# Fitting a minibinder to a helical site

A lone phenylalanine, set in a loop, is the only aromatic residue in this binding site. The rest is mostly helix, mixing aliphatic side chains with charged ones. The target is a Planctomycetota protein annotated as "protein required for attachment to host cells", possibly just one domain of it.

Target sequence: MQKFIDRRGRVWIVDIDNTTLRRVKTLTDVRLLDAIDGDLINRLATDPLLLGDVLFAICKPQADQQDVDDEAFAEGLAGDAIDEACKAVVDALVAYFPESRRRLLRKAADKQRMIETRGLEAIERRLDDPGLVDSIVSDLEQKLGVPMSNASSSNSPASSESTQGHSPSAN

The starting design is a three-helix minibinder of 67 residues: SFPALASQFRQLLYSFFFYFLSDDDEDAEEGMEEVFEEAVELVGDEDFEEAFKEFKEDFKEFKKERR

A model of the two together, with the target as the first chain:
Amino acid sequence: MQKFIDRRGRVWIVDIDNTTLRRVKTLTDVRLLDAIDGDLINRLATDPLLLGDVLFAICKPQADQQDVDDEAFAEGLAGDAIDEACKAVVDALVAYFPESRRRLLRKAADKQRMIETRGLEAIERRLDDPGLVDSIVSDLEQKLGVPMSNASSSNSPASSESTQGHSPSAN
Amino acid sequence: SFPALASQFRQLLYSFFFYFLSDDDEDAEEGMEEVFEEAVELVGDEDFEEAFKEFKEDFKEFKKERR
């Protein structure tokens, strides 16, 4: 059972079955299983308005019980909540498939979680690397001690391309 | 900034997984290769590139087994 917590602290359960798929189709005109075909899945990952409409349709019974309308639901989908919601939808779609396909999909999702962690750590190391700052400082110190490296950098051709300033002669 | 890069990286990973789920194997493999190259360039780390290359090959093998 997949879930996410919205920006307002509400817990939403994302559970996909045939009743949910019909509701999503009825309310949003999105055929969620056909979403794997082509562009729709990428749009769900990168379009928070479409993601919000689909999630609201999935969560409609829970929203009704909490007296949360579509505007209030959409307001809760911002910041980190968007990433959590998208992850919950992916995991719920994986859980919907038959066991034979689900076993491979679960392995794939686990590996993706591992590579996500590795990539985020690598990005963080690069951004937190004091060597970037030290490299700038070291370059300035080398200018004071070894000015030749600075002269080599200044030889870069900085010419604007001439195509900007000329209209071709039209014949 | 870390939040912007992290968001871009996650979007690439979600796209990669969605291509993996696609039933059109030829489009899926092309999409996974494109996302792989973008993610490697975004992260800019050789150890990550090696890990992601192995990950990509695992996913291609998973797709063949699914058939």
């Amino acid at each position: 059972m997949q879930k996410f917590i919205d920006r307002r602290g509400r817990v939403w359960i994302v559970d996909i079955d045939n009743t949910t798929l019909r509701r999503v189709k009825t309310l949003t005109d999105v055929r969620l299983l056909d979403a794997i075909d082509g562009d729709l899945i990428n749009r769900l990952a990168t379009d928070p308005l479409l993601l919000g409409d689909v999630l609201f349709a999935i969560c409609k019974p829970q929203a009704d019980q909490q007296d949360v309308d579509d505007e209030a639901f959409a307001e809760g989908l911002a910041g980190d909540a968007i990433d959590e919601a998208c992850k919950a939808v992916v995991d719920a779609l994986v859980a919907y498939f038959p066991e034979s396909r689900r076993r491979l999909l679960r392995k794939a999702a686990d590996k993706q979680r591992m590579i996500e962690t590795r990539g985020l750590e690598a990005i963080e190391r690069r951004l937190d690397d004091p060597g970037l700052v030290d490299s700038i400082v070291s370059d300035l110190e080398q200018k004071l001690g070894v000015p030749m490296s600075n002269a080599s950098s200044s030889n870069s051709p900085a010419s604007s391309e001439s195509t900007q300033g000329h209209s071709p002669s039209a014949n | 900034s870390f939040p912007a890069l992290a968001s871009q990286f996650r979007q690439l990973l979600y796209s990669f997984f969605f291509y993996f789920l696609s039933d059109d194997d030829e489009d899926a493999e092309e999409g996974m290769e494109e996302v792989f190259e973008e993610a490697v360039e975004l992260v800019g780390d050789e150890d990550f590139e090696e890990a992601f290359k192995e990950f990509k090959e695992d996913f291609k093998e998973f797709k063949k087994e699914r058939r």

Each step makes several substitutions in the parent, the best design so far, and is judged against it. Every gain, loss or lack of change described here is a computational estimate, as is every structure, and none is a measurement. Substituted residues are always the binder's, and the partners they touch are the target's.

## 1. What happens when two salt-bridging residues change?

The binder's Arg10 pairs with the target's Asp83 and Glu116, and Asp58 pairs with Lys111. This step puts alanine in place of Arg10, glycine in place of Asp58, and prolines in place of Ala6 and Ala51, which only graze the target.

Predicted binding is reduced, and the variant cannot be placed reliably. Both charges are gone, and proline, lacking a backbone amide hydrogen, probably disturbs the helices.

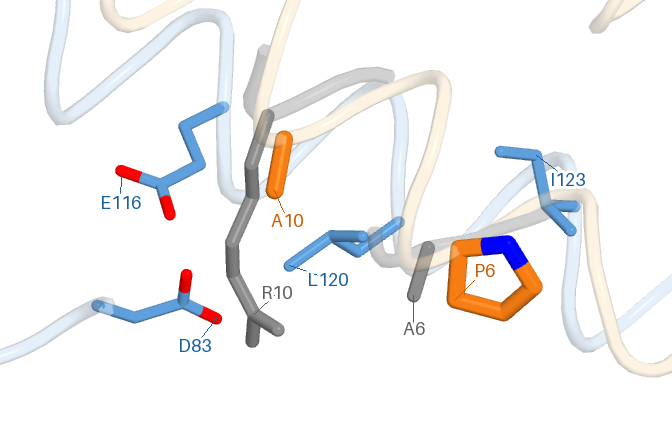
Alanine in place of Arg10 and proline in place of Ala6, overlaid on the parent's pose near Asp83, Glu116 and Leu120, with old side chains gray, new ones orange and target residues blue. These views use one predicted model apiece and draw its polar contacts as dashes; the discussion ignores those that don't recur across predictions.

## 2. How do smaller groups fare at three aromatic positions?

Methionines go in place of Phe2 and Phe62, asparagine in place of Leu5, and alanine in place of Phe17. Phe2 and Leu5 cover the target's Ile123 and Leu127, Phe17 reaches Val90, Val94 and Ala108, and Phe62 lies along Leu104 to Lys111.

The variant ranks lower, with no dependable pose. Losing hydrophobic surface in several places is a plausible cause.

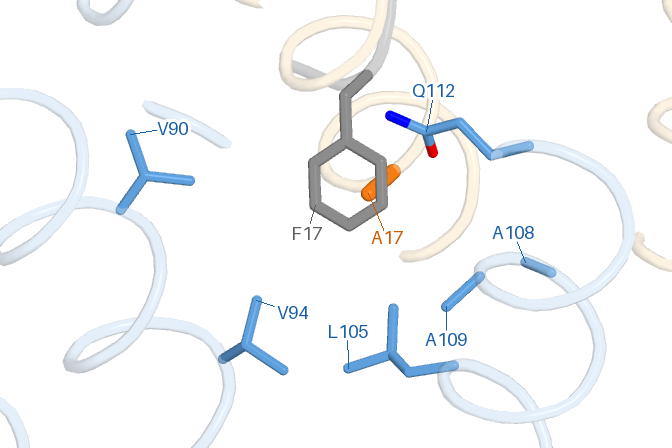
Alanine in place of Phe17, among the target's Val90, Val94, Ala108 and Gln112.

## 3. What does one substitution in each helix do?

This step tries methionine in place of Ala6, proline in place of Val43 and leucine in place of Phe55. Ala6 brushes the target's Leu120, Val43 meets Ile123 and makes a backbone hydrogen bond to Arg126, and Phe55 rests on Lys111, Gln112 and Ile115.

Predicted binding is reduced. The pose is uncertain, so distortion of the second helix by proline is only a guess.

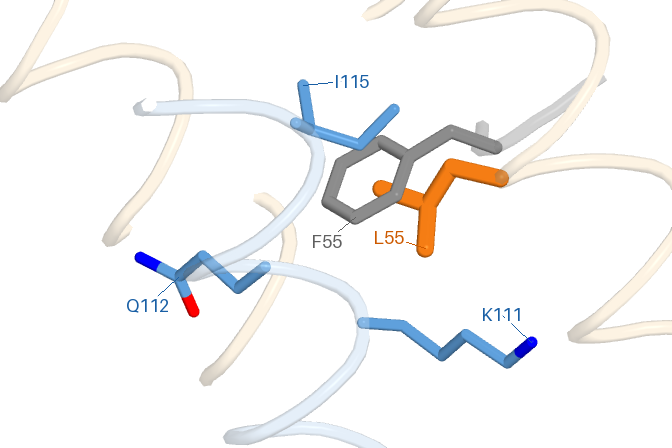
Leucine in place of Phe55, beside the target's Lys111, Gln112 and Ile115.

## 4. Does a charge near the binder's N-terminus matter?

Glutamate goes in place of Leu5, which touches the target's Ile123 and Leu127, and leucine in place of Phe20, which touches Leu105 and Ala108.

Predicted binding is essentially unchanged, and the parent stays. No trustworthy pose is available to explain why.

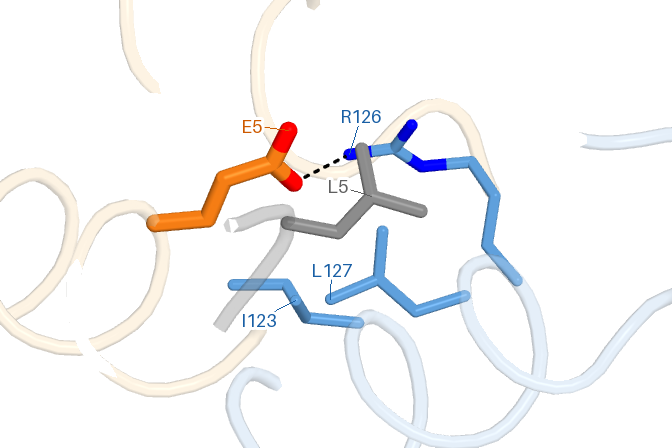
Glutamate in place of Leu5, near the target's Ile123, Arg126 and Leu127.

## 5. How does the middle of the first helix respond?

Here proline stands in place of Gln11, which skims the target's Ala45 and Thr46, and phenylalanine in place of Leu13. That leucine sits against Ile115 and Glu116, with a backbone hydrogen bond to Gln112.

This design ranks lower, and its placement is unresolved. A mid-helix proline, a bulky ring or both could be responsible.

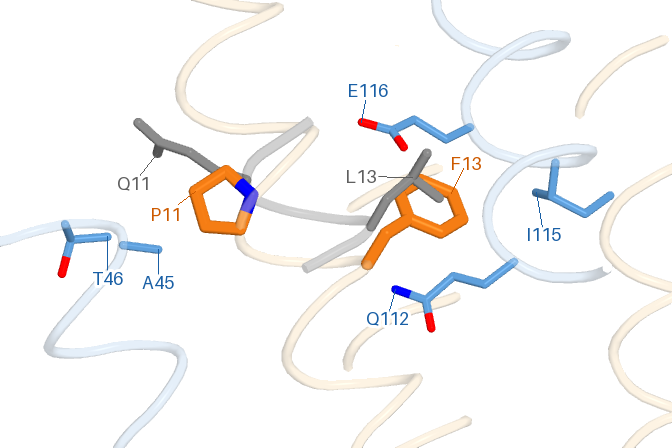
Phenylalanine in place of Leu13 and proline in place of Gln11, with the target's Ala45, Thr46, Gln112 and Ile115.

## 6. What follows from exchanging two arginines?

The substitutions are proline in place of Arg10, tyrosine in place of Phe20, glutamate in place of Asp47 and histidine in place of Arg66. Arg10 bridges to the target's Asp83 and Glu116, Phe20 covers Leu105 and Ala108, Asp47 grazes Arg118, and Arg66 lies against the like-charged Arg101.

Predicted binding is reduced, and no clear pose emerges. Any relief of charge repulsion may be outweighed by a proline that removes salt bridges and strains the helix.

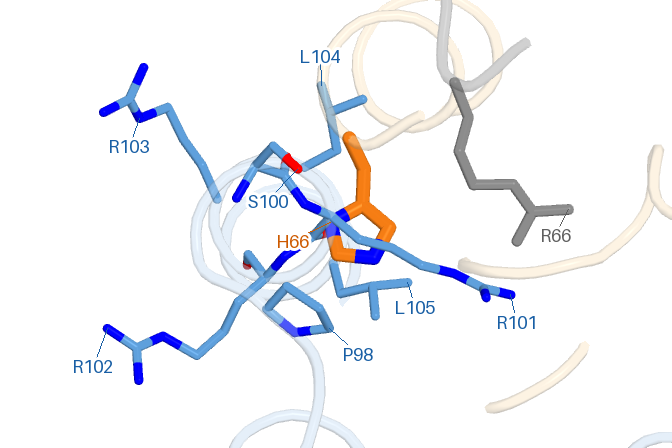
Histidine in place of Arg66, overlaid on the parent's pose near the target's Arg101, Leu104 and Leu105.

## 7. How does the site take a pair of tyrosines?

Tyrosine goes in place of both Phe2, which contacts the target's Ile123, Glu124 and Leu127, and Leu13, which contacts Gln112, Ile115 and Glu116.

The pair ranks lower, without a reliable pose. Both designs with a ring at binder position 13 have now dropped, hinting at limited room, though neither tests it alone.

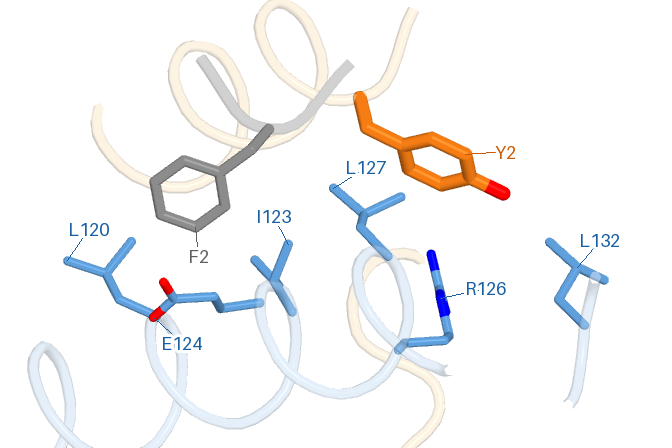
Tyrosine in place of Phe2, overlaid on the parent's pose beside the target's Ile123, Glu124 and Leu127.

## 8. What if flexible side chains replace two rings?

This step puts methionine in place of Phe17, lysine in place of Ser22, glutamine in place of Phe55 and leucine in place of Arg66. Phe17 occupies the target's patch around Val90, Val94 and Ala109, and Ser22 brushes Ile36. Phe55 covers Lys111, Gln112 and Ile115, while Arg66 sits by Arg101 and Leu104.

Predicted binding is improved, and all four pass into the new parent. The binder's Lys22 hydrogen-bonds to the backbone of Ile36, Gln55 hydrogen-bonds to Gln112, and Leu66 lies against Arg101, Leu104 and Leu105. Met17 retains only Ala109. The new hydrogen bonds and removed repulsion may outweigh the lost packing, but the credit is shared.

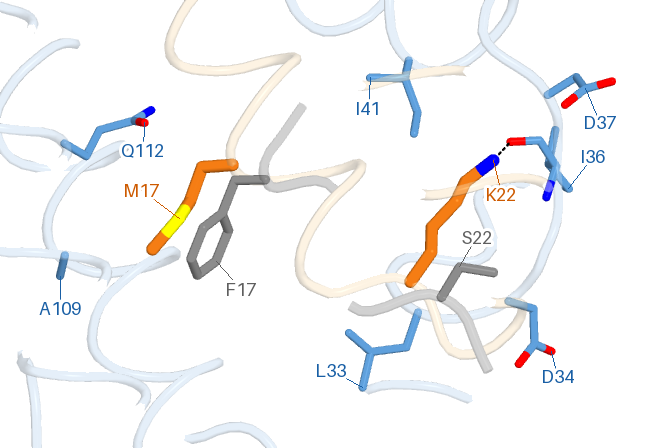
Methionine in place of Phe17 and lysine in place of Ser22, with the target's Ile36, Asp37, Ala109 and Gln112.

## 9. What comes of redistributing bulk along the first helix?

Arginine goes in place of Ser7, which has no steady partner, and glycine in place of Gln11, which rests on the target's Ala45. Leucine goes in place of Phe18, which touches Ile41 and Leu93.

The design ranks far higher and becomes the parent. In a shifted pose, the binder's Arg7 lies on Ile82 and forms a salt bridge with Asp83, while Leu18 nestles against Ala35, Ile36 and Ile41. Phe2 gains Leu120 and Tyr14 gains Ile41 and Lys87, although Leu13 and Met17 lose contacts. Tiny Gly11 may let the helix settle closer, but no substitution is isolated here.

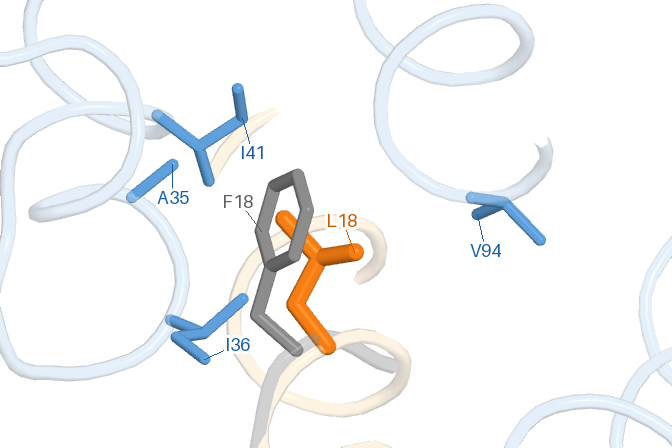
Leucine in place of Phe18, with the old binder overlaid on the new pose near the target's Ala35, Ile36 and Ile41.

## 10. Are these nonpolar side chains interchangeable?

This step tries leucine in place of Phe2, proline in place of Leu18 and isoleucine in place of Leu42. Phe2 spans the target's Leu120 to Leu127, Leu18 meets Ala35, Ile36 and Ile41, and Leu42 makes a backbone hydrogen bond to Arg126.

Predicted binding is sharply reduced. The pose moves, the binder's Leu2 hardly reaches the target, Pro18 slides toward Asp37 and Gly38, and Ile42 meets Lys143. Arg7 loses its salt bridge too, suggesting disruption along the whole first helix.

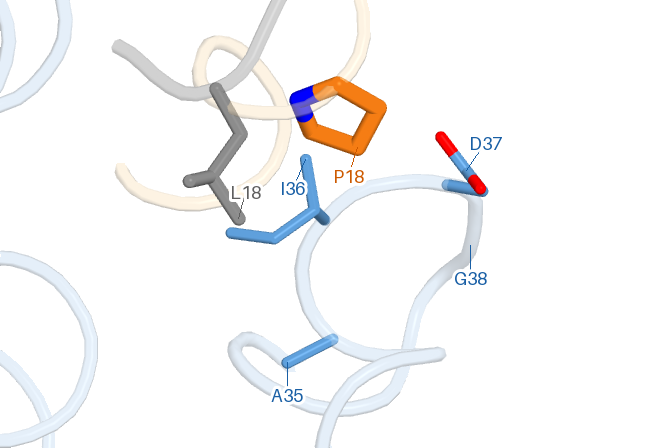
Proline in place of Leu18, with the old binder overlaid on the new pose near the target's Ile36, Asp37 and Gly38.

## 11. What do polar groups do in aromatic positions?

Serine goes in place of Phe9, arginine in place of Tyr14, methionine in place of Lys22 and glutamate in place of Arg67. Phe9 covers the target's Glu116, Gly119, Leu120 and Ile123, and Tyr14 covers Ile41, Cys86, Lys87 and Val90. Lys22 now pairs with Asp37, while Arg67 has no lasting contact.

The variant ranks far lower and has no well-defined pose. Giving up two broadly packed rings and a salt bridge probably accounts for much of that.

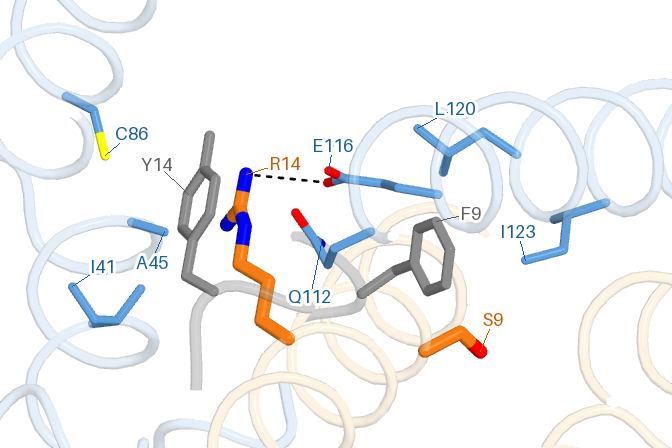
Arginine in place of Tyr14 and serine in place of Phe9, with the target's Ile41, Cys86, Leu120 and Ile123.

## 12. Do residues away from the interface count?

In the second helix, lysine goes in place of Glu30 and alanine in place of Val35. Neither original residue steadily touches the target.

Predicted binding is greatly reduced, and the pose is uncertain. Contacts do not explain this, though an effect on the binder's fold or overall charge is possible.

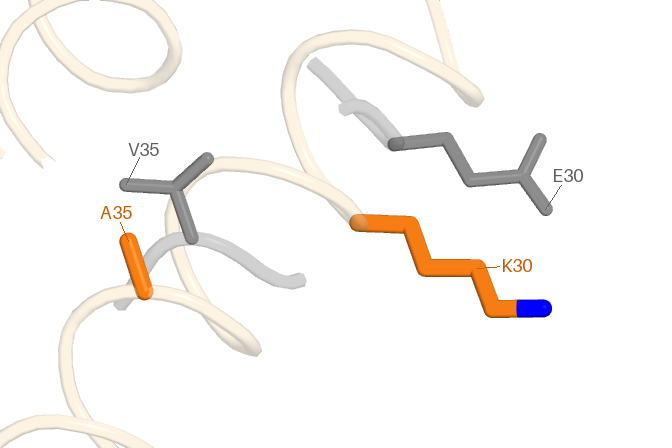
Lysine in place of Glu30 and alanine in place of Val35, with no target residue close enough to draw.

## 13. What about three tyrosines and an aspartate?

Tyrosines go in place of Gly11, Asp23 and Arg67, and aspartate in place of Phe20. Gly11 skims the target's Ile41, Asn42 and Ala45, Phe20 touches Leu104, Asp23 pairs with Arg101, and Arg67 lacks a steady partner.

This combination ranks far lower and cannot be positioned with confidence. Crowding at binder position 11, a charge facing a leucine and a lost salt bridge are all candidate causes.

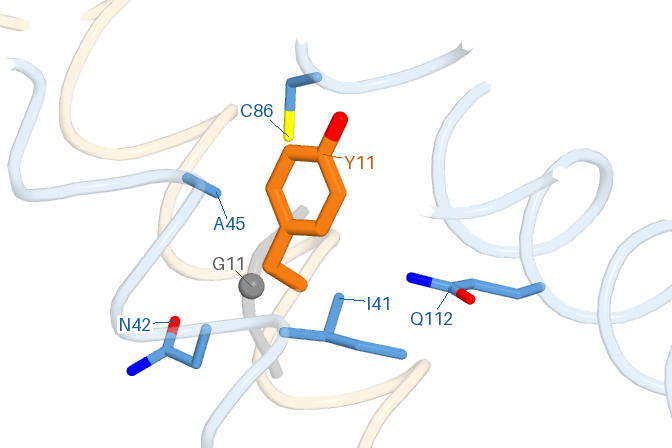
Tyrosine in place of Gly11, near the target's Ile41, Asn42 and Ala45.

## 14. How does a more acidic first helix fare?

Glutamate goes in place of Leu5, and glutamines in place of Arg7 and Gly11. Leu5 contacts the target's Ile123 and Leu127, Arg7 holds Ile82 and Asp83, and Gly11 lies lightly by Ala45.

Predicted binding is much reduced. The binder's Glu5 finds a salt bridge with Arg126, but Gln7 has no steady partner, and the pose shifts so that Phe2 and Tyr14 lose their gains from step 9. Undoing that arrangement seems the likeliest cause.

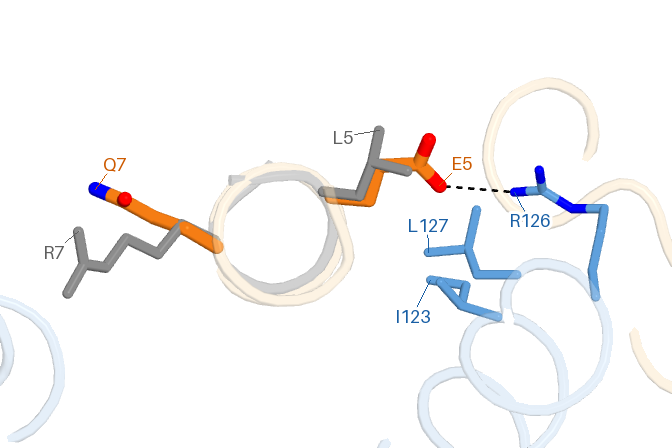
Glutamine in place of Arg7 and glutamate in place of Leu5, with the old binder overlaid on the new pose and the target's Ile123, Arg126 and Leu127 drawn.

## 15. What if position 11 and the third helix change together?

Isoleucines go in place of Gly11 and Phe59, leucine in place of Glu54, and serine in place of Leu66. Gly11 grazes the target around Ala45, Glu54 pairs with Lys111, Phe59 rests on Leu105 and Ala108, and Leu66 now has no stable contact.

The design ranks far lower, with its pose unresolved. Branched bulk at binder position 11 and the missing salt bridge could both contribute.

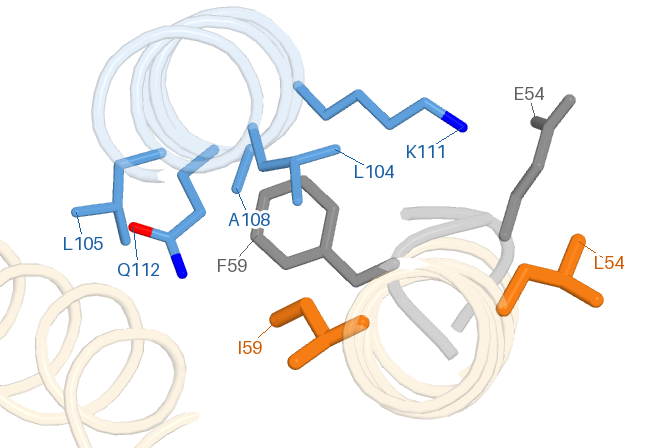
Isoleucine in place of Phe59 and leucine in place of Glu54, beside the target's Leu105, Ala108 and Lys111.

## 16. How do a glutamate and a methionine combine?

This step puts glutamate in place of Leu5, which lies on the target's Ile123 and Leu127, and methionine in place of Phe59, which lies on Leu105 and Ala108.

Predicted binding is improved, and both are carried forward. The binder's Glu5 keeps leucine's packing and adds a salt bridge to Arg126, while Met59 retains Ala108. Elsewhere, Met17 reaches Val94 and Tyr19 hydrogen-bonds to the backbone of Asp37, though Leu21 and Val43 lose backbone hydrogen bonds. The same glutamate appeared in the neutral step 4 and the much poorer step 14, so any benefit probably depends on its company.

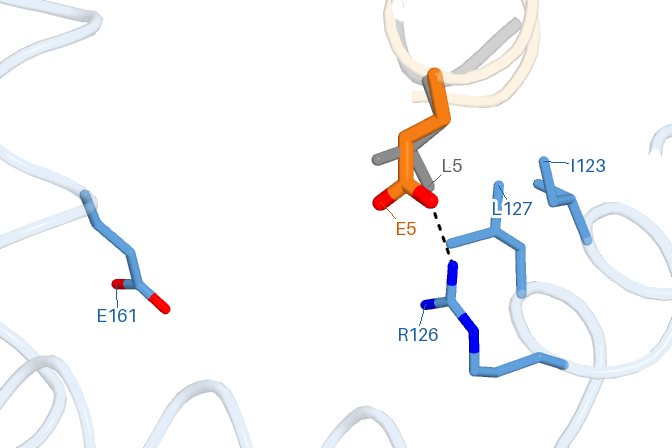
Glutamate in place of Leu5, with the target's Ile123, Arg126 and Leu127.

## 17. What does less charge around the third helix do?

The substitutions are serine in place of Asp45, proline in place of Glu54, methionine in place of Gln55 and tyrosine in place of Leu66. Asp45 pairs with the target's Arg125 and Glu54 with Lys111, while Gln55 hydrogen-bonds to Gln112 and Leu66 touches Leu104.

The variant ranks lower. The binder's Met55 and Tyr66 preserve the packing, but both salt bridges and the hydrogen bond disappear. Those losses, along with a helical proline, likely explain the drop.

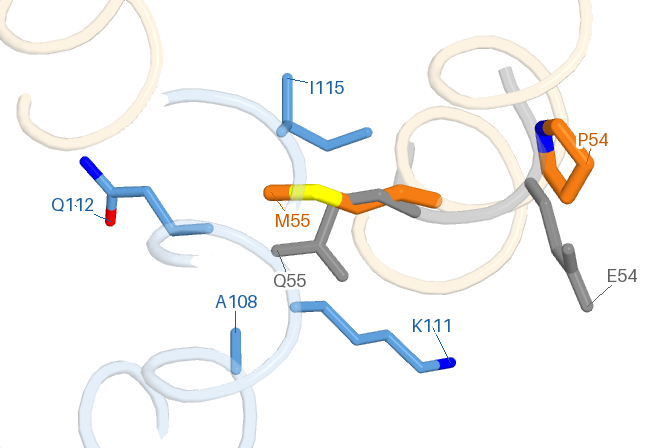
Methionine in place of Gln55 and proline in place of Glu54, near the target's Lys111, Gln112 and Ile115.

## What does this target want from a binder?

The best design comes from step 16 and ranks far higher than the start. It carries Glu5, Arg7, Gly11, Met17, Leu18, Lys22, Gln55, Met59 and Leu66.

Final sequence: SFPAEARQFRGLLYSFMLYFLKDDDEDAEEGMEEVFEEAVELVGDEDFEEAFKEQKEDMKEFKKELR

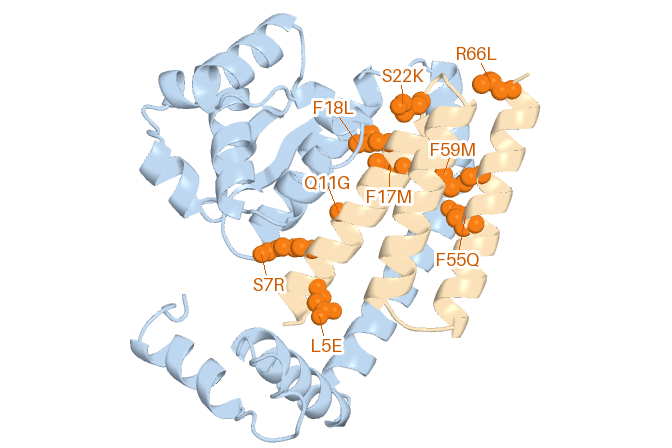
The final complex, with the target pale blue, the binder pale orange and side chains that differ from the start as orange spheres.

The predictions favor a long hydrophobic face on the binder's first helix. Rings at positions 2 and 9 cover the target's Leu120 and Ile123, and another at 14 sits among Ile41, Cys86 and Val90. Aliphatic or methionine side chains at binder positions 17, 18 and 21 meet the target's Ile41, Val94, Phe97 and Leu105. From the third helix, Phe48, Phe52, Met59, Phe62 and Leu66 cover the target's stretch from Leu104 to Gly119.

Around that face, they favor complementary polar groups. The binder's Arg7, Arg10 and Lys22 pair with the target's Asp83, Glu116 and Asp37. Acids at binder positions 5, 23 and 45 meet Arg126, Arg101 and Arg125, those at 54 and 58 meet Lys111, and Gln55 hydrogen-bonds to Gln112.

Substitutions always came in groups, so single-position lessons remain inferences. With that caution, the predictions favor keeping glycine at binder position 11 and avoiding helical prolines, rings at 13, polar replacements at 9 and 14, and the loss of paired charges. They also favor leaving the binder's Glu30 and Val35 alone, even though neither steadily touches the target.